The target is a STAS/SEC14 domain-containing protein from Pseudomonadota.

Target sequence: MTIRLAHNKALELNLVEYSDVVTIDQLKAIAAYGARHPNFLKCDTLNLVTPDGDFSSIAFAELDGLFTRYAKLYARLDFQIYRRSAWLCLSPTAQSHVGYWLGERDLKGALSSAVRQFSTLTEACDWLLLAAADIAAIERRDGFAEIARFERASAPRALAT

Starting minibinder: SKEKLRELKEFKKEVMELIEFLEKKVEETKNKEIKKELEEDIKRLKRRVERLEKKIKEEEAKQ

Predicted starting complex, target first:
């Protein structure tokens, strides 16, 4: 189970993939990565929750804390960022968390991001100002190099006896 | 479609205003490392304007 961060230089686009069980510690790790790599924060992003993505271990209050952490990071960077962050949630069970994250918070003011959710890759790519030809490249991951991976800590192994 | 075209043009205006703000900030900044970072940000935003212009042209062709 993994959060994977990839970047395509030609498209100037981040791809963040959320798969399997995702924990709040993994989401905090992305924030820490962004703090160390401001260029990641400056680029447009496609956030993809795969069909097996599962955020149910995360309380909504923990997402409020995560928002506060990001707001502090952006305030410390002392520069203007104007990017688009698109969400494509293919997991029916993860939708409530995505909806809560995108709901009643000032993502543009605090995080310098315009954020929208879409039901299709085509709609997301169009909003990200990508050409129709780029959709196939994204589906195949052509030109995307993995830049970070955050795995959930292994569960303790059960003793055989 | 007319709403999409208006939205694209508004976004282009916002990005161009941000570019002007950053160009002014480059002139005011003495730190060479910060100036270089700002110049890279401006280049990225100018490429975004180019992508916006392509999308606007495509949308106008549908009118």
């Amino acid at each position: 189970m993994t959060i994977r961060l990839a970047h395509n230089k030609a498209l100037e686009l981040n791809l963040v993939e959320y798969s399997d069980v995702v924990t709040i510690d993994q989401l905090k790790a992305i924030a820490a990565y962004g703090a160390r790599h401001p260029n990641f924060l400056k680029c447009d992003t496609l956030n993809l929750v795969t069909p097996d993505g599962d955020f149910s271990s995360i309380a909504f209050a923990e997402l409020d804390g995560l928002f506060t952490r990001y707001a502090k990071l952006y305030a410390r960077l002392d520069f203007q960022i104007y990017r688009r962050s698109a969400w494509l949630c293919l997991s029916p069970t993860a939708q409530s968390h995505v909806g809560y994250w995108l709901g009643e918070r000032d993502l543009k003011g605090a995080l310098s991001s315009a954020v929208r959710q879409f039901s299709t890759l085509t709609e997301a790519c169009d909003w990200l100002l990508l050409a129709a030809a780029d959709i196939a490249a994204i589906e195949r991951r052509d030109g995307f190099a993995e830049i970070a991976r955050f795995e959930r800590a292994s569960a303790p192994r059960a003793l055989a006896t | 479609s007319k709403e999409k075209l208006r939205e694209l043009k508004e976004f282009k205006k916002e990005v161009m205003e941000l570019i002007e703000f950053l160009e002014k900030k480059v002139e005011e900044t003495k730190n060479k490392e910060i100036k270089k970072e700002l110049e890279e940000d401006i280049k990225r935003l100018k490429r975004r304007v180019e992508r916006l212009e392509k999308k606007i042209k495509e949308e106008e062709a549908k009118q």

All structures and binding outcomes here come from prediction, and none has been measured.

## Mutant 1: Glu27Ala

Glu27Ala leaves predicted affinity about level with the starting design, which serves as the reference. Position 27 is in the binder's first helix, and neither glutamate nor alanine keeps up a contact with the target. Elsewhere, binder Phe21 comes away from target Gln80, at no apparent cost. The replacement is not kept.

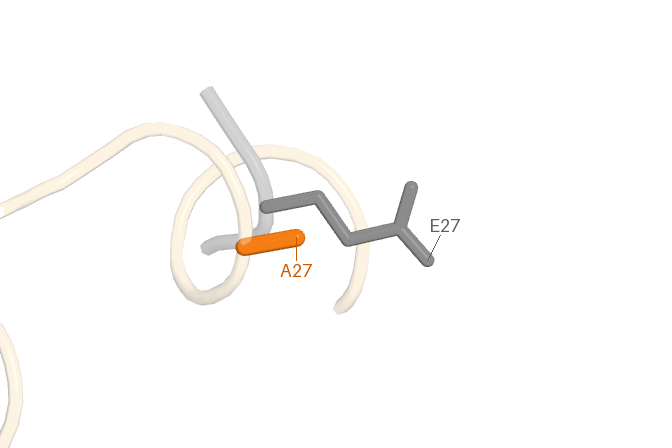
Glu27Ala, with the old side chain in gray and the new one in orange; target residues are blue in these close-ups, though none is near enough to appear here. In every panel, a dashed line is a polar contact in that particular model; some don't hold up in repeat predictions, and the text doesn't count them.

## Mutant 2: Arg47Gly

With Arg47Gly, the design is expected to be a much weaker binder. Arg47, in the binder's second helix, forms a salt bridge with Glu12 on a target strand. Glycine has no side chain to offer that acid, and the mutant cannot be placed on the target with confidence. Losing the charge pair is a likely cause, though glycine also tends to destabilize helices.

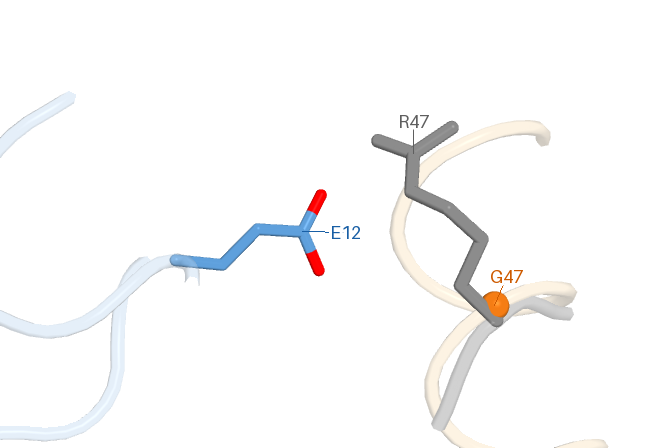
Arg47Gly, shown with target Glu12.

## Mutant 3: Lys4Phe

Predicted affinity is lower for Lys4Phe. Near the start of the first helix, binder Lys4 pairs with Asp126 on a target helix. Phenylalanine still reaches the aspartate, but only rests against it. A nonpolar ring cannot balance a carboxylate's charge, so filling the space is probably a poor substitute for the salt bridge.

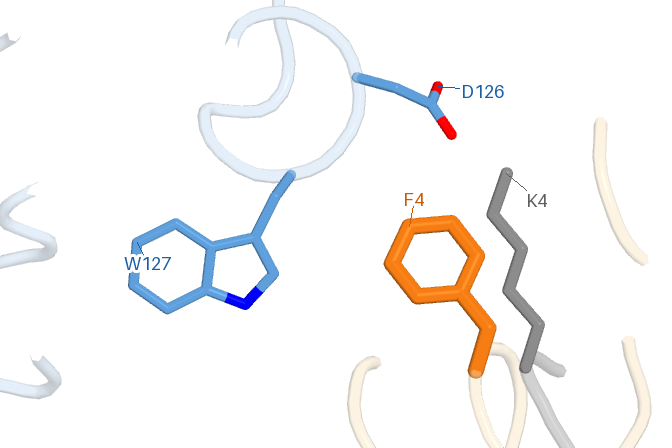
Lys4Phe, shown with target Asp126 and Trp127.

## Mutant 4: Glu7Met

Glu7Met is also expected to be a weaker binder than the reference. Binder Glu7, one turn further along the helix, makes a salt bridge with Arg116 on a target strand. Methionine is similarly long and flexible but uncharged, which suggests that the charge is what helps. The modelled binding arrangement is uncertain, so methionine's own contacts cannot be described.

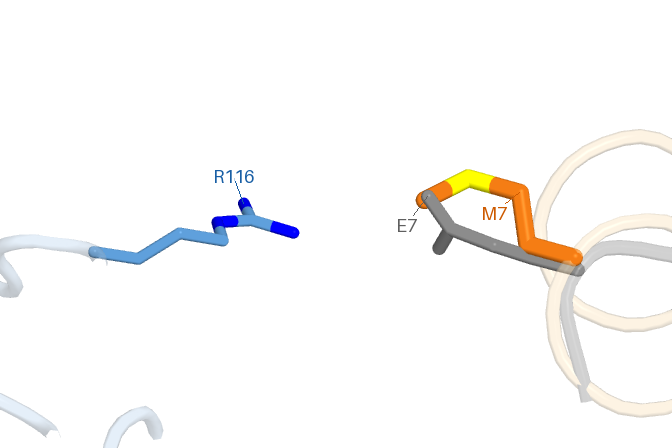
Glu7Met, shown with target Arg116.

## Mutant 5: Phe11Tyr

Phe11Tyr gives a higher predicted affinity. In the binder's first helix, Phe11 lies against target Tyr82 and Arg84. Tyrosine keeps the contact with Arg84, while the one with Tyr82 drops away.

Aromatic rings sit well against arginine, and the added hydroxyl may suit this partly polar surface. No new hydrogen bond appears, however, so the contacts do not fully explain the gain. Tyr11 is carried forward, and this mutant becomes the reference.

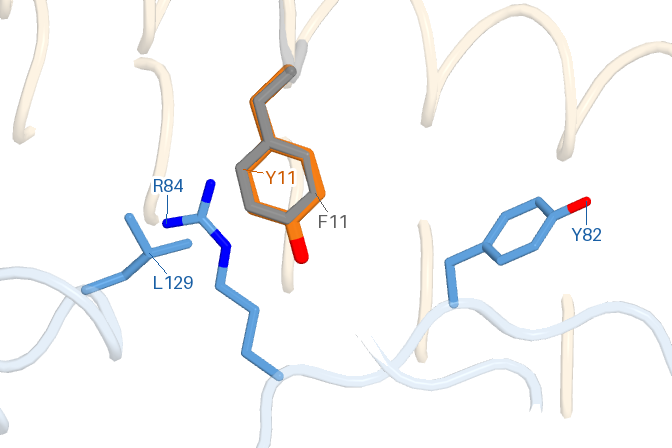
Phe11Tyr, shown with target Tyr82, Arg84 and Leu129.

## Mutant 6: Leu52Glu

Predicted affinity is far lower with Leu52Glu. Binder Leu52, in the second helix, makes a hydrophobic contact with Leu129 in a target loop. Glutamate still touches that leucine, but brings a charge to a nonpolar partner, probably paying to shed water with nothing in return.

Other contacts shift too. Binder Glu14 gains a hydrogen bond to target Tyr82, and binder Val15 settles against the same tyrosine, while binder Asp41 leaves target Ile81. The added contacts do not make up for the change.

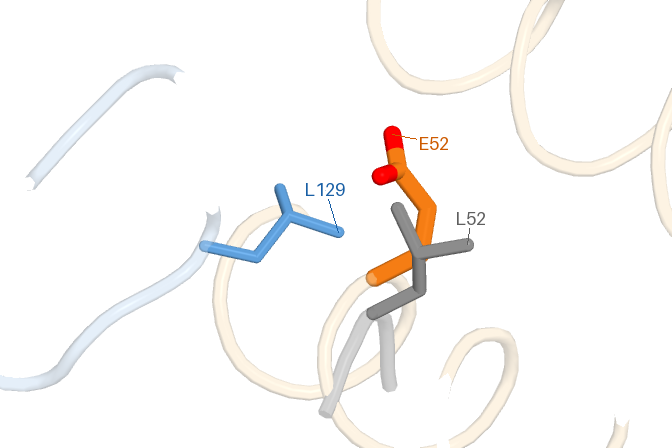
Leu52Glu, shown with target Leu129.

## Mutant 7: Lys55Val

The Lys55Val mutant is expected to be a weaker binder. Late in the second helix, binder Lys55 forms a salt bridge with target Asp126, lies along Leu129 and donates a hydrogen bond to the backbone of Leu130. Lysine suits this mixed site because its hydrocarbon stem ends in a charged amine.

Valine, short and uncharged, maintains none of these contacts. The effect seems to travel along the helix, since binder Arg47 no longer nestles against target Glu12 and binder Arg51 loses its salt bridge to that residue.

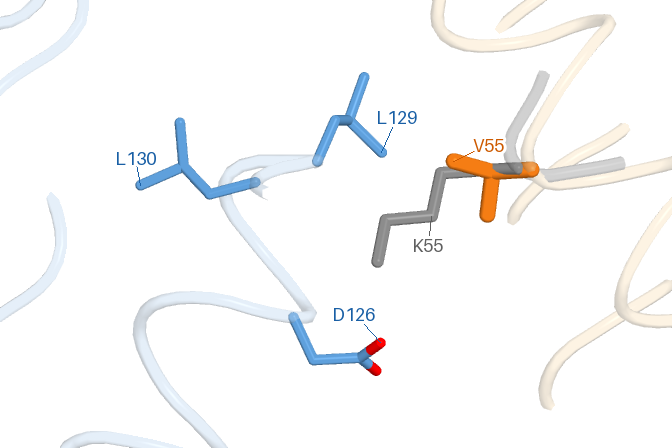
Lys55Val, shown with target Asp126, Leu129 and Leu130.

## Mutant 8: Arg44Glu

Arg44Glu makes predicted affinity much lower. Arg44, in the binder's second helix, only grazes target Glu12, Asn39, Lys42, Cys43 and Ile81, so it looks unimportant. Glutamate here, though, puts a negative charge close to target Glu12. Repulsion is the likely explanation: a position can contribute little itself and still be near enough to do harm.

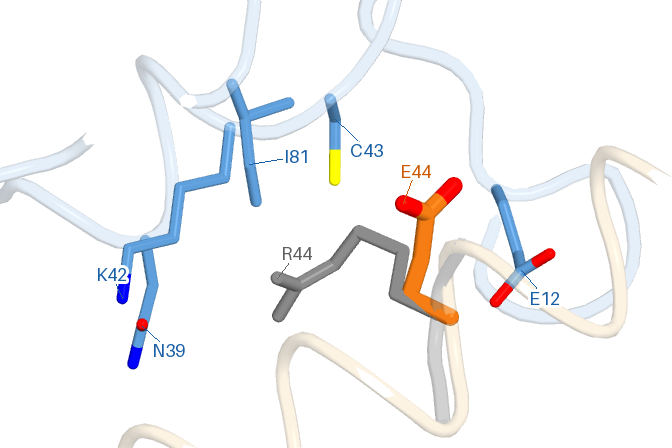
Arg44Glu, shown with target Glu12, Asn39, Lys42, Cys43 and Ile81.

## Mutant 9: Arg47Glu

A much weaker binder is expected from Arg47Glu. In the reference, binder Arg47 both leans against target Glu12 and forms a salt bridge with it. Reversing the charge replaces that attraction with neighboring acids. Binder Glu14 picks up a hydrogen bond to target Tyr82, and binder Asp41 loses touch with target Ile81.

Glycine and glutamate both remove the positive charge at position 47, and both fare badly. Since glutamate is comfortable in a helix, the pairing with Glu12 is the simplest common explanation.

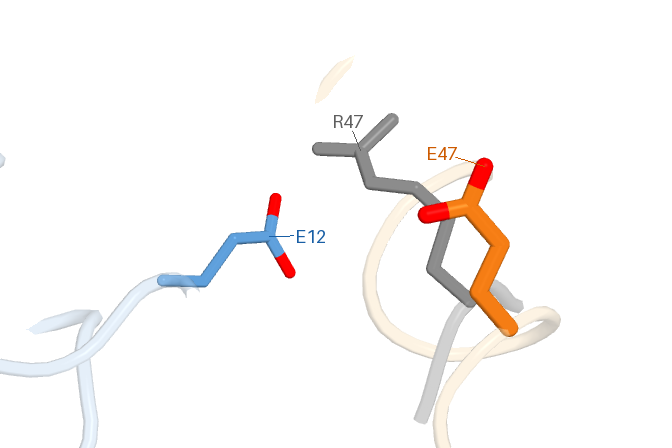
Arg47Glu, shown with target Glu12.

## Mutant 10: Val15Thr

Val15Thr is expected to be a stronger binder than the reference. Neither valine nor threonine at this position in the first helix has a lasting contact with the target, so the contacts do not explain the improvement. Threonine has nearly the same shape, with a hydroxyl in place of a methyl, and might subtly alter how the binder's helices sit together, but that is conjecture. The new reference carries both Tyr11 and Thr15.

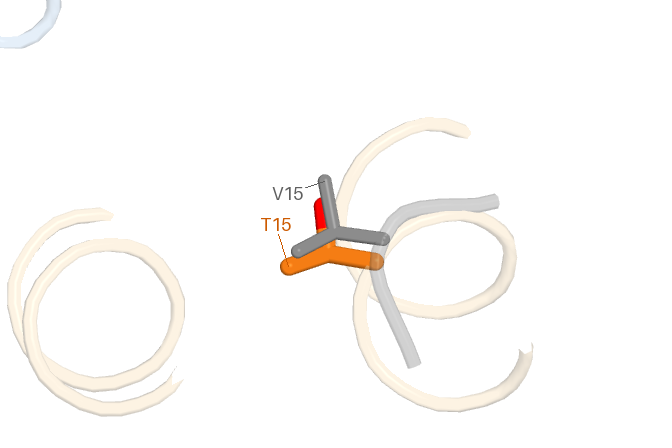
Val15Thr, with no target residue close enough to be drawn.

## Mutant 11: Lys36Arg

Predicted affinity is essentially unchanged by Lys36Arg. This position in the binder's second helix does not engage the target with either side chain, and the swap preserves the positive charge. There is little to gain or lose, and the reference keeps its lysine.

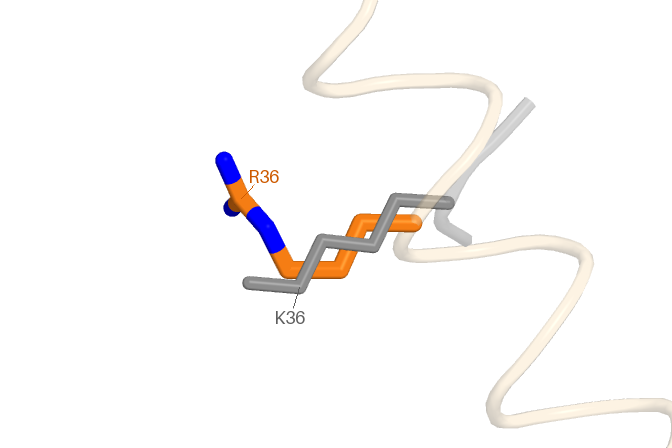
Lys36Arg, with no target residue within drawing range.

## Mutant 12: Tyr11Ala

For Tyr11Ala, predicted affinity is lower. In the current reference, binder Tyr11 rests against both Arg84 and Leu129 of the target. Alanine only brushes Arg84 and no longer reaches Leu129. With tyrosine ahead of both phenylalanine and alanine, the site seems to favor a large ring that spans the gap, preferably one with a polar tip.

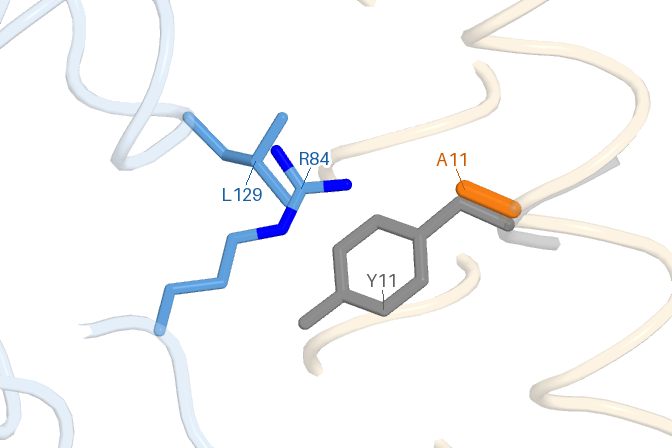
Tyr11Ala, shown with target Arg84 and Leu129.

## Mutant 13: Phe21Asp

Phe21Asp is expected to bind about as well as the reference. Binder Phe21, in the first helix, lies against Gln80 in a target loop. Aspartate gives up that contact, while binder Lys25, one turn along, gains a hydrogen bond to the same glutamine.

The new bond may compensate, or the ring may contribute little in the first place. The latter would fit the first mutant, where its contact also disappears without a penalty. The reference retains Phe21.

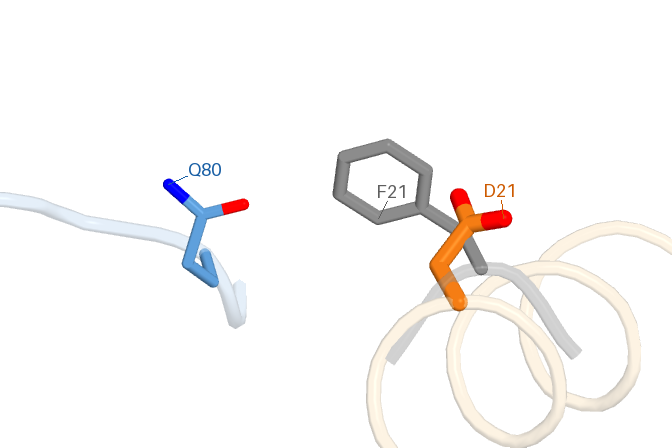
Phe21Asp, shown with target Gln80.

## Mutant 14: Arg51Tyr

Arg51Tyr brings a far lower predicted affinity. From the second helix, binder Arg51 forms a salt bridge with target Glu12 and also lies against target Leu129. Tyrosine could in principle cover a leucine, but it has neither arginine's charge nor its flexibility. The prediction yields no reliable placement for this mutant, so blaming the lost salt bridge or a poorly fitting ring remains an inference.

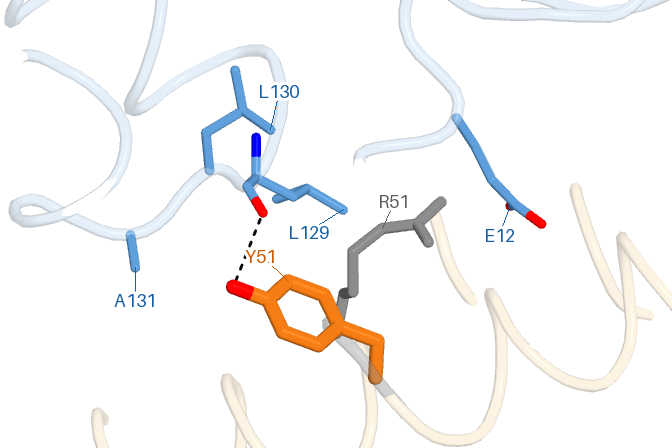
Arg51Tyr, shown with target Glu12, Leu129, Leu130 and Ala131.

## Mutant 15: Glu27Ala

Glu27Ala, now made in the reference carrying Tyr11 and Thr15, again has no appreciable effect on predicted affinity. As before, neither side chain at binder position 27 holds on to the target. Agreement between the two backgrounds supports the view that this glutamate is dispensable for binding, though removing it brings no advantage and it stays.

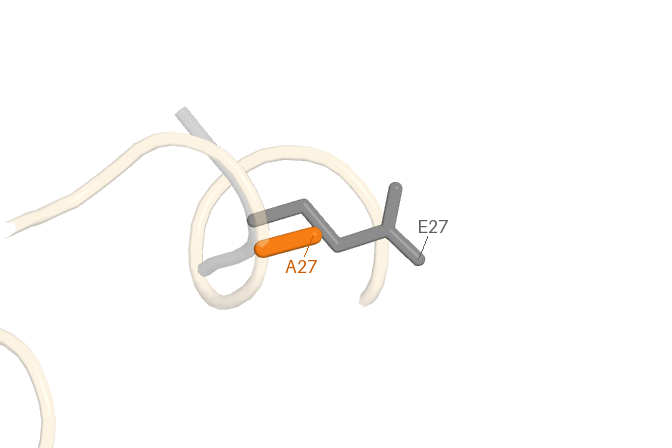
Glu27Ala in the updated reference, with no target residue near enough to show.

## Mutant 16: Arg44Phe

Arg44Phe is expected to be a far weaker binder. Where binder Arg44 skims target Glu12, Lys42, Cys43 and Ile81, phenylalanine presses against Glu12 and Ile81. Meanwhile, binder Leu18 loses its contact with target Gln80, and the salt bridge from binder Glu37 to target Lys42 disappears.

The rigid ring may shield Glu12 from water and push the binder out of position. Closer contact at one residue can evidently come at the expense of the wider interface.

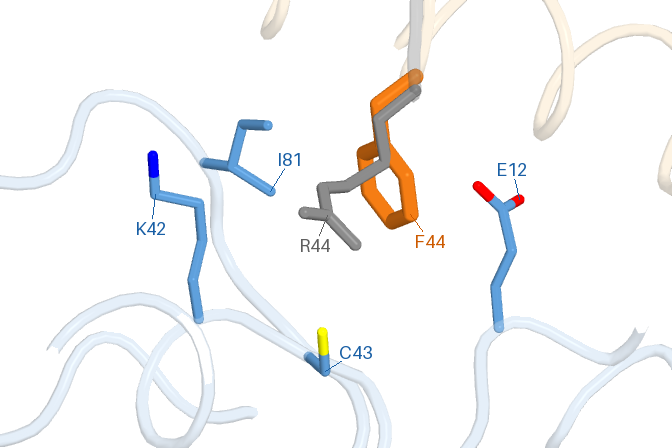
Arg44Phe, shown with target Glu12, Lys42, Cys43 and Ile81.

## Mutant 17: Glu39Gln

With Glu39Gln, predicted affinity stays about where it is. Binder position 39, in the second helix, has no persistent partner on the target as either the acid or the amide. Removing a charge that the target does not appear to use makes little difference, and the replacement is not adopted.

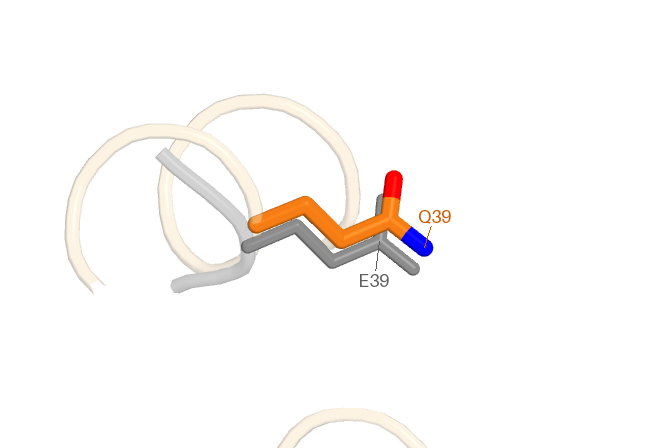
Glu39Gln, with no target residue close enough to appear.

## Mutant 18: Arg48Ile

Predicted affinity is much lower for Arg48Ile. Binder Arg48 reaches from the second helix to form a hydrogen bond with the backbone of target Tyr82. Isoleucine is shorter and has no side-chain donor, and it manages only a glancing contact with target Leu129. The lost bond probably helps fix the helix against this loop, a job that faint hydrophobic contact cannot do.

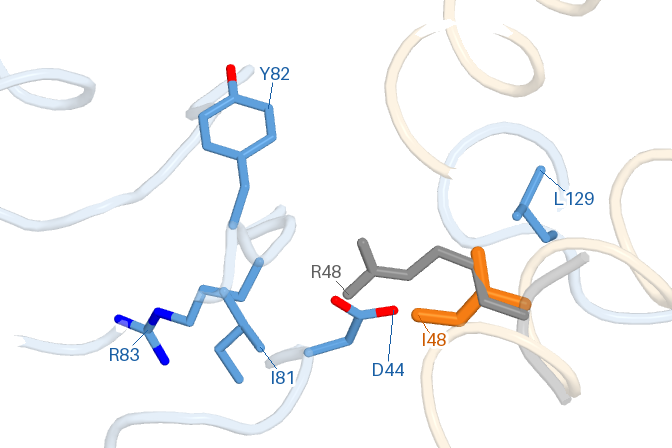
Arg48Ile, shown with target Asp44, Ile81, Tyr82, Arg83 and Leu129.

## Mutant 19: Arg44Gln

Arg44Gln is expected to be roughly as strong a binder as the reference. Like the arginine, glutamine stays in light contact with target Glu12, Lys42 and Cys43, although it no longer brushes Ile81.

Binder position 44 therefore does not seem to need a positive charge. The large losses with glutamate and phenylalanine more likely come from what they introduce, a repelling charge or a bulky nonpolar ring. The reference is unchanged.

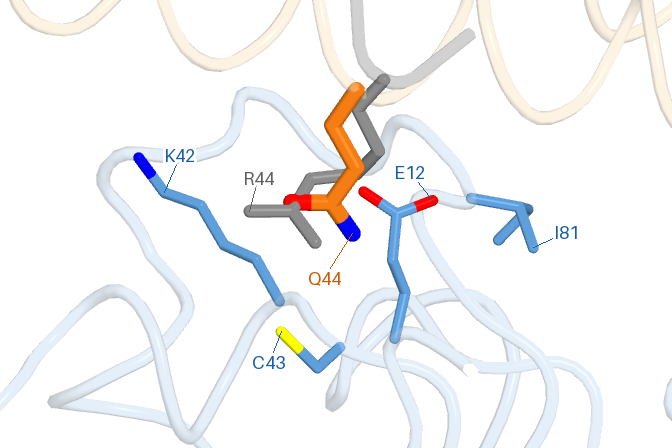
Arg44Gln, shown with target Glu12, Lys42, Cys43 and Ile81.

## What the target wants from a binder

The best design overall is mutant 10, which combines Phe11Tyr and Val15Thr. Its predicted affinity is far higher than that of the starting design, and its interface is modelled with confidence.

Final sequence: SKEKLRELKEYKKETMELIEFLEKKVEETKNKEIKKELEEDIKRLKRRVERLEKKIKEEEAKQ

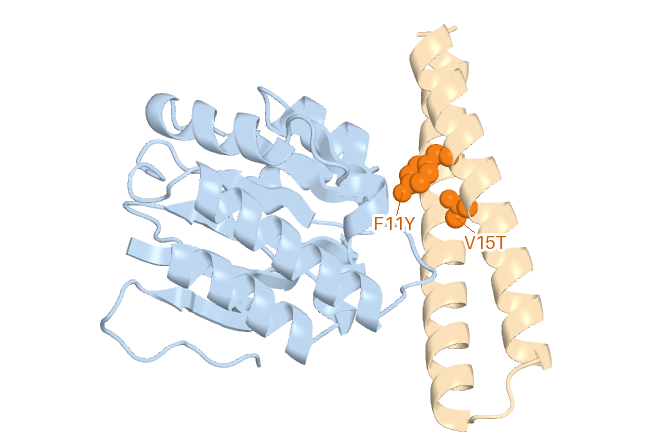
The whole final complex, with the target in pale blue, the binder in pale orange and the side chains that differ from the start as orange spheres.

The predictions favor long, positively charged side chains along the binder's second helix. Arg47 and Arg51 pair with target Glu12, Arg48 bonds to the backbone of target Tyr82, and Lys55 reaches target Asp126 and the backbone of Leu130. Beside them, binder position 52 does better with leucine than with an acid against target Leu129. Position 44 accepts arginine or glutamine, both flexible and polar.

On the binder's first helix, the predictions favor lysine at 4 for target Asp126, tyrosine at 11 against target Arg84 and Leu129, and threonine at 15, for reasons that remain unclear. Glutamate at 7 is preferred to methionine, although its salt bridge to target Arg116 is not a feature of the final model.

Binder Leu18, Leu22 and Leu45 cover the target's Gln80 and Ile81 loop, and binder Glu37 and Asp41 pair with target Lys42, but none of these is tested by a replacement. Binder positions 21, 27, 36 and 39 tolerate the changes tried.

The changes to avoid, going by the predictions, are placing acids near target Glu12 or Leu129, putting an aromatic ring at binder position 44, shrinking Tyr11 to alanine, and trading the side chains that make salt bridges or backbone hydrogen bonds for nonpolar or aromatic ones.